Designing a minibinder against a YCII-related domain-containing protein

The target is a YCII-related domain-containing protein, or possibly one domain of it. Its site is a helical face with a strand and a loop alongside.

Target sequence: MYIVSLTYHRPLEEVDNHHAEHIAWLKQYFQEGIFIASGRKNPRTGGVILVKSIERARLDSILAQDPFTAVAHYEVTEVALTSASAGFEALTSV

Starting binder, 64 residues: DSPEERYVKRQIEIVADKLGAVIRAYQEAKAEGASEGVLNKLQRRREELRRIGGRLSRIYYALQ

Co-folded model of the target and the binder:
């Protein structure tokens, strides 16, 4: 799976102007079964998206469609989770 | 979440759904060779929804 970390580099007011379109983009890829989970960082410096193992080129194409490309930097970490707590076993197969 | 936070979050979700629909409609219309007027109308609707979403997002985060 991929861990995609967004870090904002623009004022939050500018980020907020893209927020609803960013949600629309998230919903598309949740509906396609590609995105596993997403959330905001605390404090509000960015966000995180957990993505199923797909081709890296396809991931890059999907991320390029994100309206937040105007306001954030993206860091991608590929990880194979090999253990999980009870109730979270599905994380080891994505 | 307070009742106010849940309401504003629900409104943001509604706007996001409408934005998704407009974006898909634009892509379909463009692929079918729709007129510049049709495409411009869809882009104006997208911009309107983006502005509404921005206001709702600022309200939502002010409630946090």
């Amino acid at each position: 799976m991929y861990i995609v970390s967004l870090t904002y580099h623009r004022p939050l007011e500018e980020v907020d102007n893209h927020h609803a379109e960013h949600i629309a983009w998230l919903k598309q890829y949740f509906q396609e079964g590609i995105f596993i989970a997403s959330g905001r960082k605390n404090p509000r410096t960015g966000g995180v998206i957990l993505v199923k193992s797909i081709e890296r080129a396809r991931l890059d194409s999907i991320l390029a469609q994100d309206p937040f490309t105007a306001v954030a930097h993206y860091e991608v970490t590929e990880v194979a989770l090999t253990s999980a707590s009870a109730g979270f076993e599905a994380l080891t197969s994505v | 979440d307070s009742p106010e936070e849940r309401y504003v979050k629900r409104q943001i979700e509604i706007v996001a759904d409408k934005l998704g629909a407009v974006i898909r409609a634009y892509q379909e219309a463009k692929a079918e060779g729709a007129s510049e007027g049709v495409l411009n109308k869809l882009q104006r609707r997208r911009e309107e929804l983006r502005r509404i979403g921005g206001r709702l997002s600022r309200i939502y985060y002010a409630l946090q």

At the start, the binder's first helix covers target Ala20, Ile23 and Ala24 and forms salt bridges with target Lys27. Its second helix runs from target Glu21, past Asn17, Asp16 and His19, to Arg40 on the strand and Arg44 on the loop. None of these binders has been made or assayed, so all structures and outcomes are predictions. Each candidate carries binder mutations and is compared with the reference, the best design so far.

1. What does Val15→Met/Leu19→Met do in the first helix? Predicted binding is weaker, and the starting design remains the reference. Binder Leu19 lies against target Ala20 and Glu21, whereas methionine keeps only Glu21; position 15 grazes Ala20 either way. Other contacts disappear too, including binder Glu13's salt bridge to target Lys27, which suggests a less well seated helix.

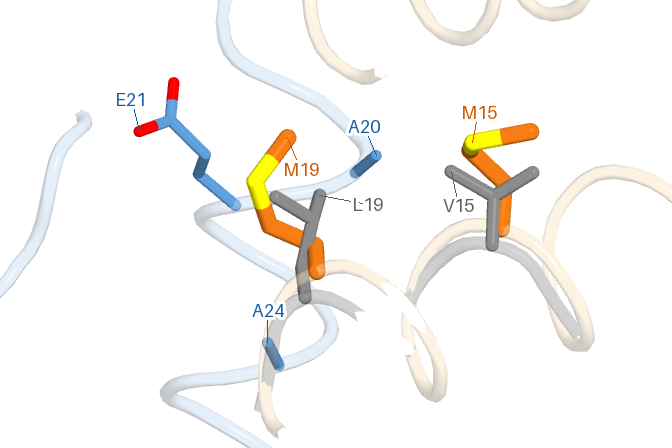
Val15→Met/Leu19→Met, with old side chains in gray, new ones in orange, and target Ala20, Glu21 and Ala24 in blue. Only one of the repeated predictions is pictured each time, with dashes for its possible hydrogen bonds; the text goes by what most predictions agree on, which may be fewer bonds.

2. How does Gln64→Leu, at the binder's tail, fare? Predicted binding is essentially unchanged, and the mutation is not kept. Leucine still rests against target Arg40 but cannot form glutamine's hydrogen bond, and binder Glu13 loses its bridge to target Lys27. Neither bond seems decisive here, though a new contact between binder Ala16 and target Ala20 may compensate.

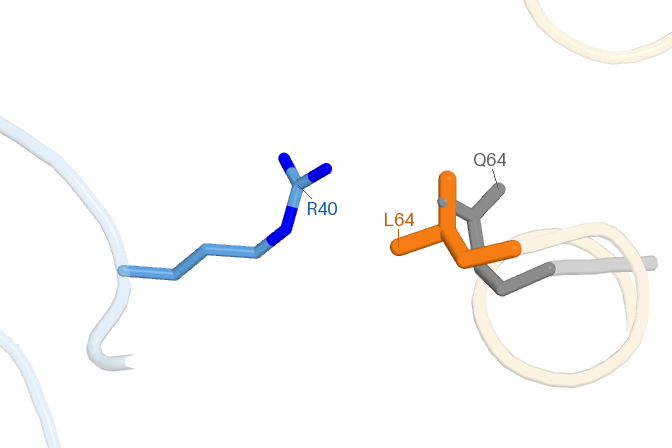
Gln64→Leu beside target Arg40.

3. What follows from shortening two first-helix side chains with Glu13→Asp/Ile23→Val? The candidate comes out about level in the prediction, so the reference stands. Aspartate preserves the salt bridge to target Lys27, and valine gives up only a marginal touch on target Glu21.

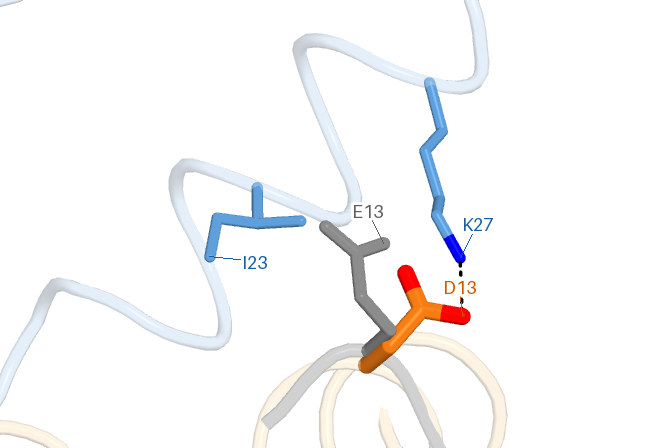
Glu13→Asp with target Ile23 and Lys27.

4. What happens with Glu13→Ser/Gly54→Ala, one mutation in each helix? The modelled interaction gets stronger, and both enter the reference. Serine replaces the salt bridge to target Lys27 with a hydrogen bond. Alanine settles against target Asn17, which glycine hardly reaches, although binder Arg58 loses its hydrogen bond to that residue. The added methyl may fill space and steady the helix, but neither mutation is tested alone.

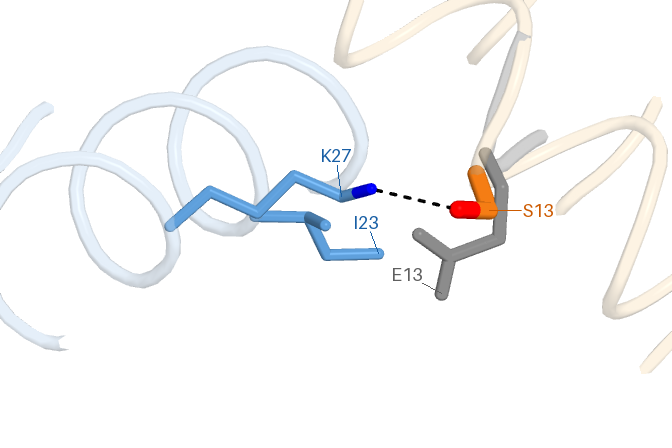
Glu13→Ser with target Ile23 and Lys27.

5. How does the more polar pair Val15→Glu/Ala54→Ser compare? It is predicted to impair binding and is dropped. Serine trades alanine's packing against target Asn17 for a hydrogen bond, while glutamate loses valine's faint contact with target Ala20. The new bond may not repay the cost of stripping water from a hydroxyl, though the glutamate could equally be responsible.

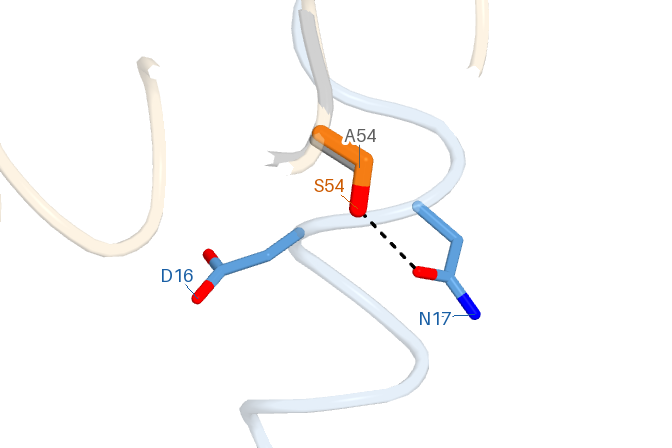
Ala54→Ser near target Asp16 and Asn17.

6. What does Ser57→Thr do in the second helix? The modelled interface improves, and threonine is carried forward. It sits against target Asp16 and His19 as serine does, but the hydrogen bond to His19 is absent in this model, as is binder Tyr61's contact with that histidine. The contacts do not explain the gain; the extra methyl may simply fit more snugly.

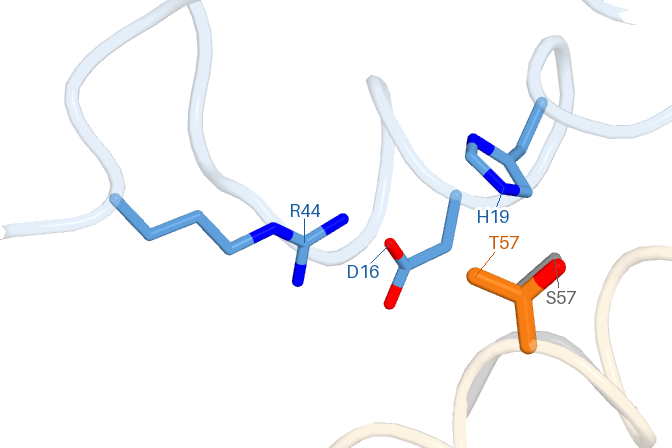
Ser57→Thr with target Asp16, His19 and Arg44.

7. What is the effect of adding aromatic rings with Arg50→Tyr/Gln64→Trp? Predicted binding is much weaker, and neither is kept. Tyrosine spreads over target Asn17, His18 and Glu21 but lacks arginine's salt bridge to Glu21. Tryptophan only brushes target Arg40, where glutamine makes a hydrogen bond. Broader contact apparently cannot replace these polar interactions.

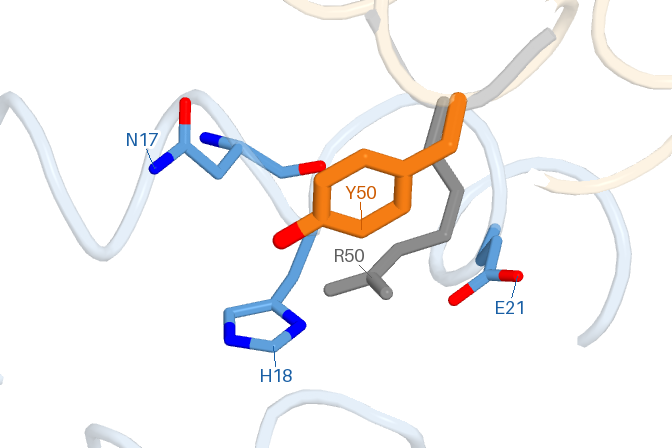
Arg50→Tyr with target Asn17, His18 and Glu21.

8. What comes of Lys9→Ala/Gln43→Asp, in the first and second helices? This candidate comes out ahead in the prediction and becomes the reference. Neither position makes lasting contact with the target, before or after. Elsewhere, binder Ala16 gains contact with target Lys27, and binder Arg50 loses its salt bridge to target Glu21. The effect is presumably indirect, since the contacts offer no clear explanation.

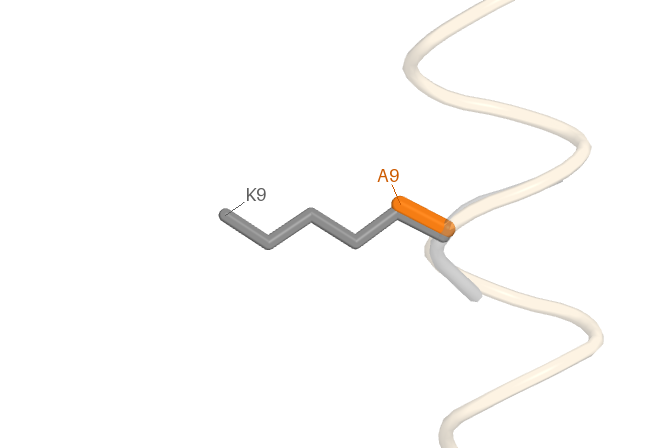
Lys9→Ala, with no target residue near enough to draw.

9. How does the first helix respond to Ile12→Leu/Leu19→Lys? The modelled interface deteriorates sharply, and the pair is discarded. In the reference, binder Ile12 skims target His19 and Ile23, while binder Leu19 covers target Ala20 and Glu21. The candidate cannot be placed reliably, so its contacts are unknown. Burying a charge where leucine sits is one plausible cause.

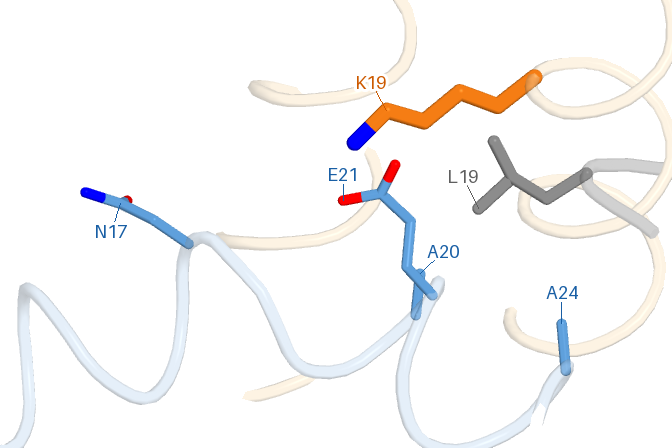
Leu19→Lys with target Asn17, Ala20, Glu21 and Ala24.

10. Where does Ala21→Val/Tyr61→Glu leave the design? The pair is predicted to improve binding, and both join the reference. Near the end of the second helix, tyrosine leans against target Arg40 and Arg44, whereas glutamate forms salt bridges with both. That pairing seems to outweigh the nearby like charge of target Asp16 and the loss of contacts from binder Arg58 and Tyr60. Binder position 21 stays off the interface, although a contribution from valine cannot be excluded.

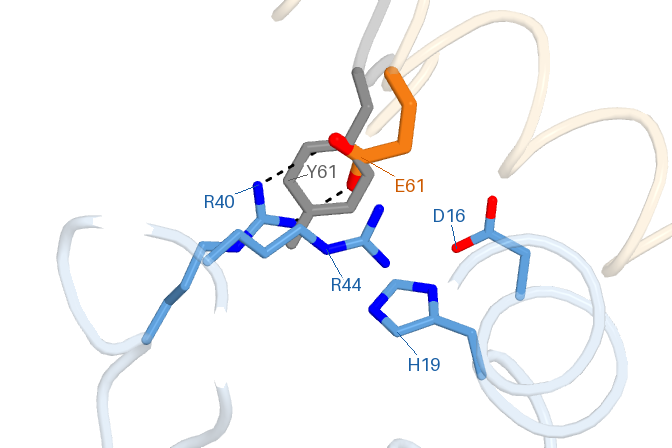
Tyr61→Glu among target Asp16, His19, Arg40 and Arg44.

11. What does Arg46→Ala do in the second helix? The modelled interaction gets much weaker, so arginine stays. Alanine loses the salt bridge to target Glu21, and the binder shifts. Binder Arg50 lets go of target Glu21 and the Asn17 backbone, and binder Ala16 leaves target Lys27. This single mutation suggests that the bridge anchors the whole arrangement.

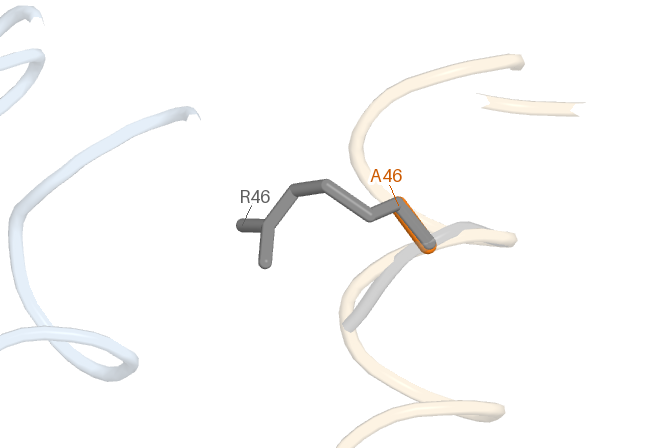
Arg46→Ala, with the old binder laid onto the new pose and no target residue near enough to draw.

12. What about the neighbouring mutations Leu19→Phe/Gly20→Asp? They come out far behind in the prediction and are set aside. In the reference, leucine meets target Ala20 and Glu21, and glycine lies just within reach of target Ala24. No dependable bound arrangement emerges for the candidate, so crowding or an ill-placed charge near these target alanines is only a conjecture.

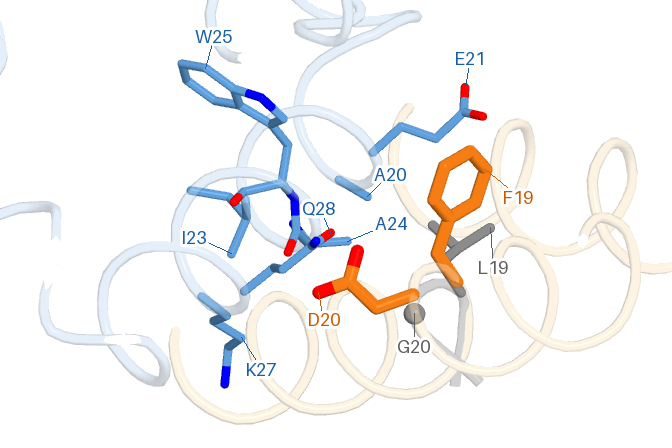
Leu19→Phe/Gly20→Asp laid onto the earlier design's pose, near target Ala20, Glu21, Ala24 and their neighbours.

13. How does Gly20→Val/Thr57→Tyr, which adds bulk to both helices, turn out? Predicted binding is far weaker, leaving the reference unchanged. Valine reaches target Ala24 and Gln28. Tyrosine keeps threonine's contacts, which now include a hydrogen bond to target His19, and extends to target Arg40 and Arg44. These gains do not explain the loss, though the larger side chains may strain a close fit.

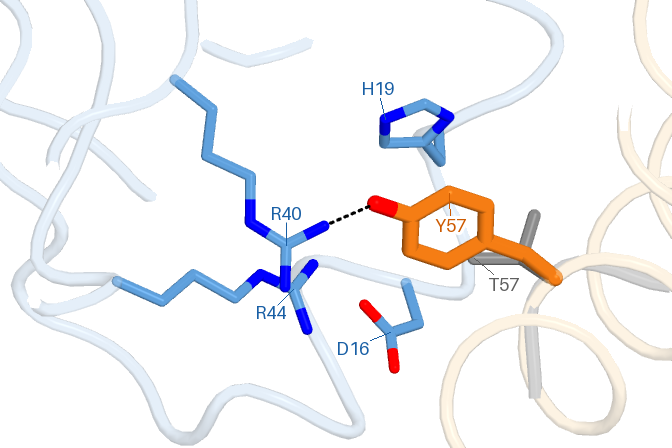
Thr57→Tyr with target Asp16, His19, Arg40 and Arg44.

14. What results from Leu19→Phe/Arg50→Lys? The modelled interface deteriorates greatly, and neither is retained. Phenylalanine keeps leucine's contacts with target Ala20 and Glu21. Lysine keeps the positive charge but only grazes the surface, losing arginine's hydrogen bond to the target Asn17 backbone and its close fit against Glu21. Charge alone may be insufficient here, although phenylalanine could share the cost.

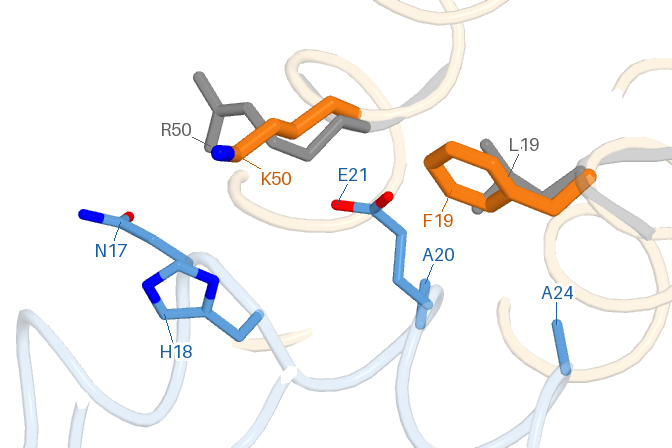
Leu19→Phe/Arg50→Lys with target Asn17, His18, Ala20, Glu21 and Ala24.

15. How does the second helix take Ala54→His? Predicted binding stays about the same, and alanine remains. Histidine contacts target Asp16 as well as Asn17 and hydrogen-bonds to the latter, while binder Arg50 loses its bond to that residue's backbone. Gain and loss may cancel.

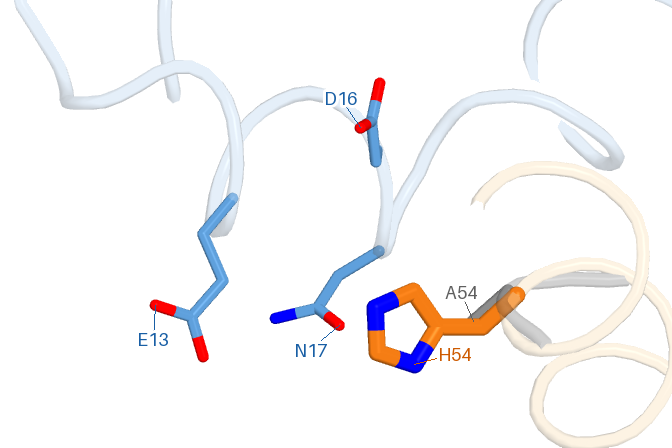
Ala54→His near target Glu13, Asp16 and Asn17.

16. What do the charge changes in Arg50→Met/Glu61→Arg bring? They are predicted to impair binding severely and are not adopted. Methionine stays against target Glu21 but loses the bond to the target Asn17 backbone. Binder Arg61 pairs with target Asp16 and touches target Leu12, but forfeits the bridges to target Arg40 and Arg44 and puts a positive charge beside the latter. Either mutation could account for the decline.

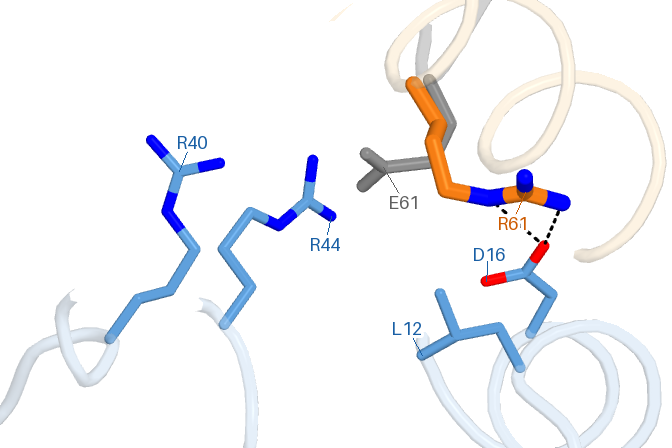
Glu61→Arg with target Leu12, Asp16, Arg40 and Arg44.

17. How does Arg50→Tyr/Thr57→Lys fare? The modelled interaction gets far weaker, and the reference holds. The mutations replace side chains that hydrogen-bond to the target Asn17 backbone and to target His19. Disturbing both footholds may unseat the second helix, but the candidate's placement is too uncertain to read new contacts.

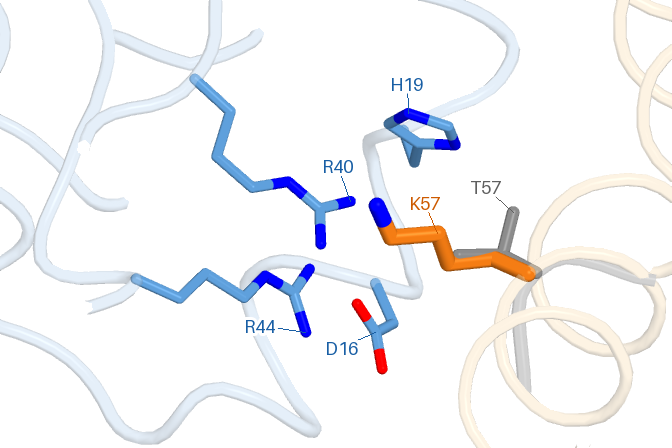
Thr57→Lys laid onto the earlier design's pose, with target Asp16, His19, Arg40 and Arg44.

18. What happens with Leu19→Gly/Glu61→Phe? The candidate comes out behind in the prediction and is dropped. Glycine has no side chain to cover target Ala20 and Glu21, and phenylalanine lies against target Arg40 and Arg44 without glutamate's salt bridges. Both losses plausibly matter, but their shares cannot be separated.

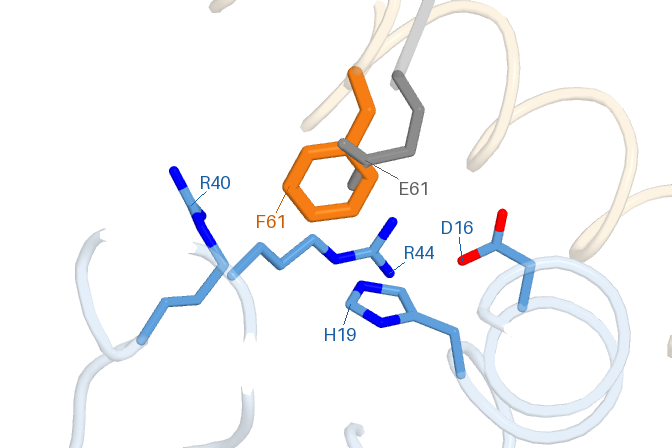
Glu61→Phe with target Asp16, His19, Arg40 and Arg44.

19. What is the effect of Leu19→Met/Thr57→His? Predicted binding is much weaker, so the reference is kept. Methionine extends leucine's reach to target Ala24, and histidine adds a hydrogen bond to target Asp16. However, binder Ala16 loses target Ala24 and binder Arg50 loses its packing against target Glu21, which suggests that the longer side chains displace their neighbours.

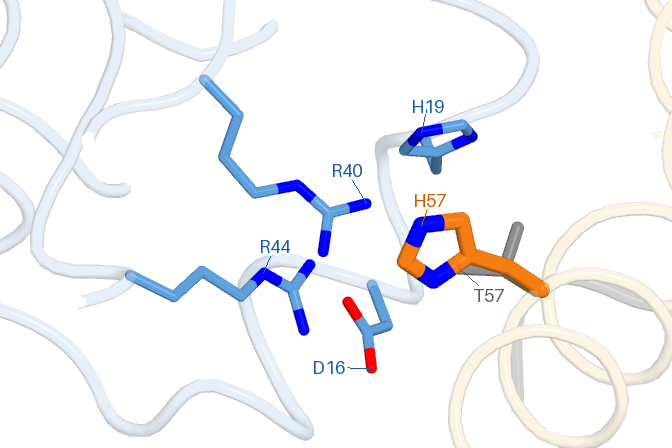
Thr57→His with target Asp16, His19, Arg40 and Arg44.

The best design is candidate 10, which carries Lys9→Ala/Glu13→Ser/Ala21→Val/Gln43→Asp/Gly54→Ala/Ser57→Thr/Tyr61→Glu. Its predicted binding is much stronger than that of the starting binder, and its interface is modelled with confidence.

Final sequence: DSPEERYVARQISIVADKLGVVIRAYQEAKAEGASEGVLNKLDRRREELRRIGARLTRIYEALQ

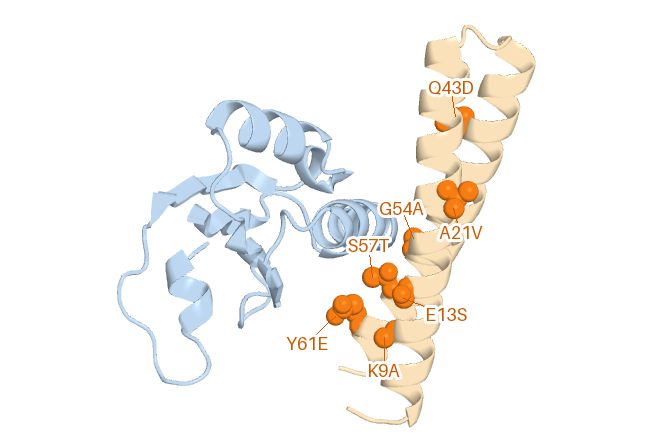
The final complex, with the target in pale blue, the binder in pale orange and side chains that differ from the start as orange spheres.

The predictions favor a binder that fits closely against the target helix and matches the charges around it. Binder Arg46, paired with target Glu21, is the clearest anchor. Arginine also appears preferred at binder position 50, where it reaches the target Asn17 backbone, and glutamate at position 61, facing target Arg40 and Arg44. On the first helix, binder Ala16 and Leu19 cover the nonpolar patch of target Ala20, Ile23 and Ala24, while binder Ser13 and Asp17 give target Lys27 polar partners. On the second, compact Thr57 suits target Asp16 and His19, and alanine suffices at binder position 54, where histidine is also tolerated.

The predictions discourage removing binder Arg46. With the caution that the evidence comes from paired mutations, they also discourage replacing binder Leu19 or Arg50, enlarging Gly20, placing a large side chain at position 57, or giving up the negative charge at position 61. Extra contacts alone are a poor guide, since several candidates that touch additional target residues are predicted to bind much more weakly.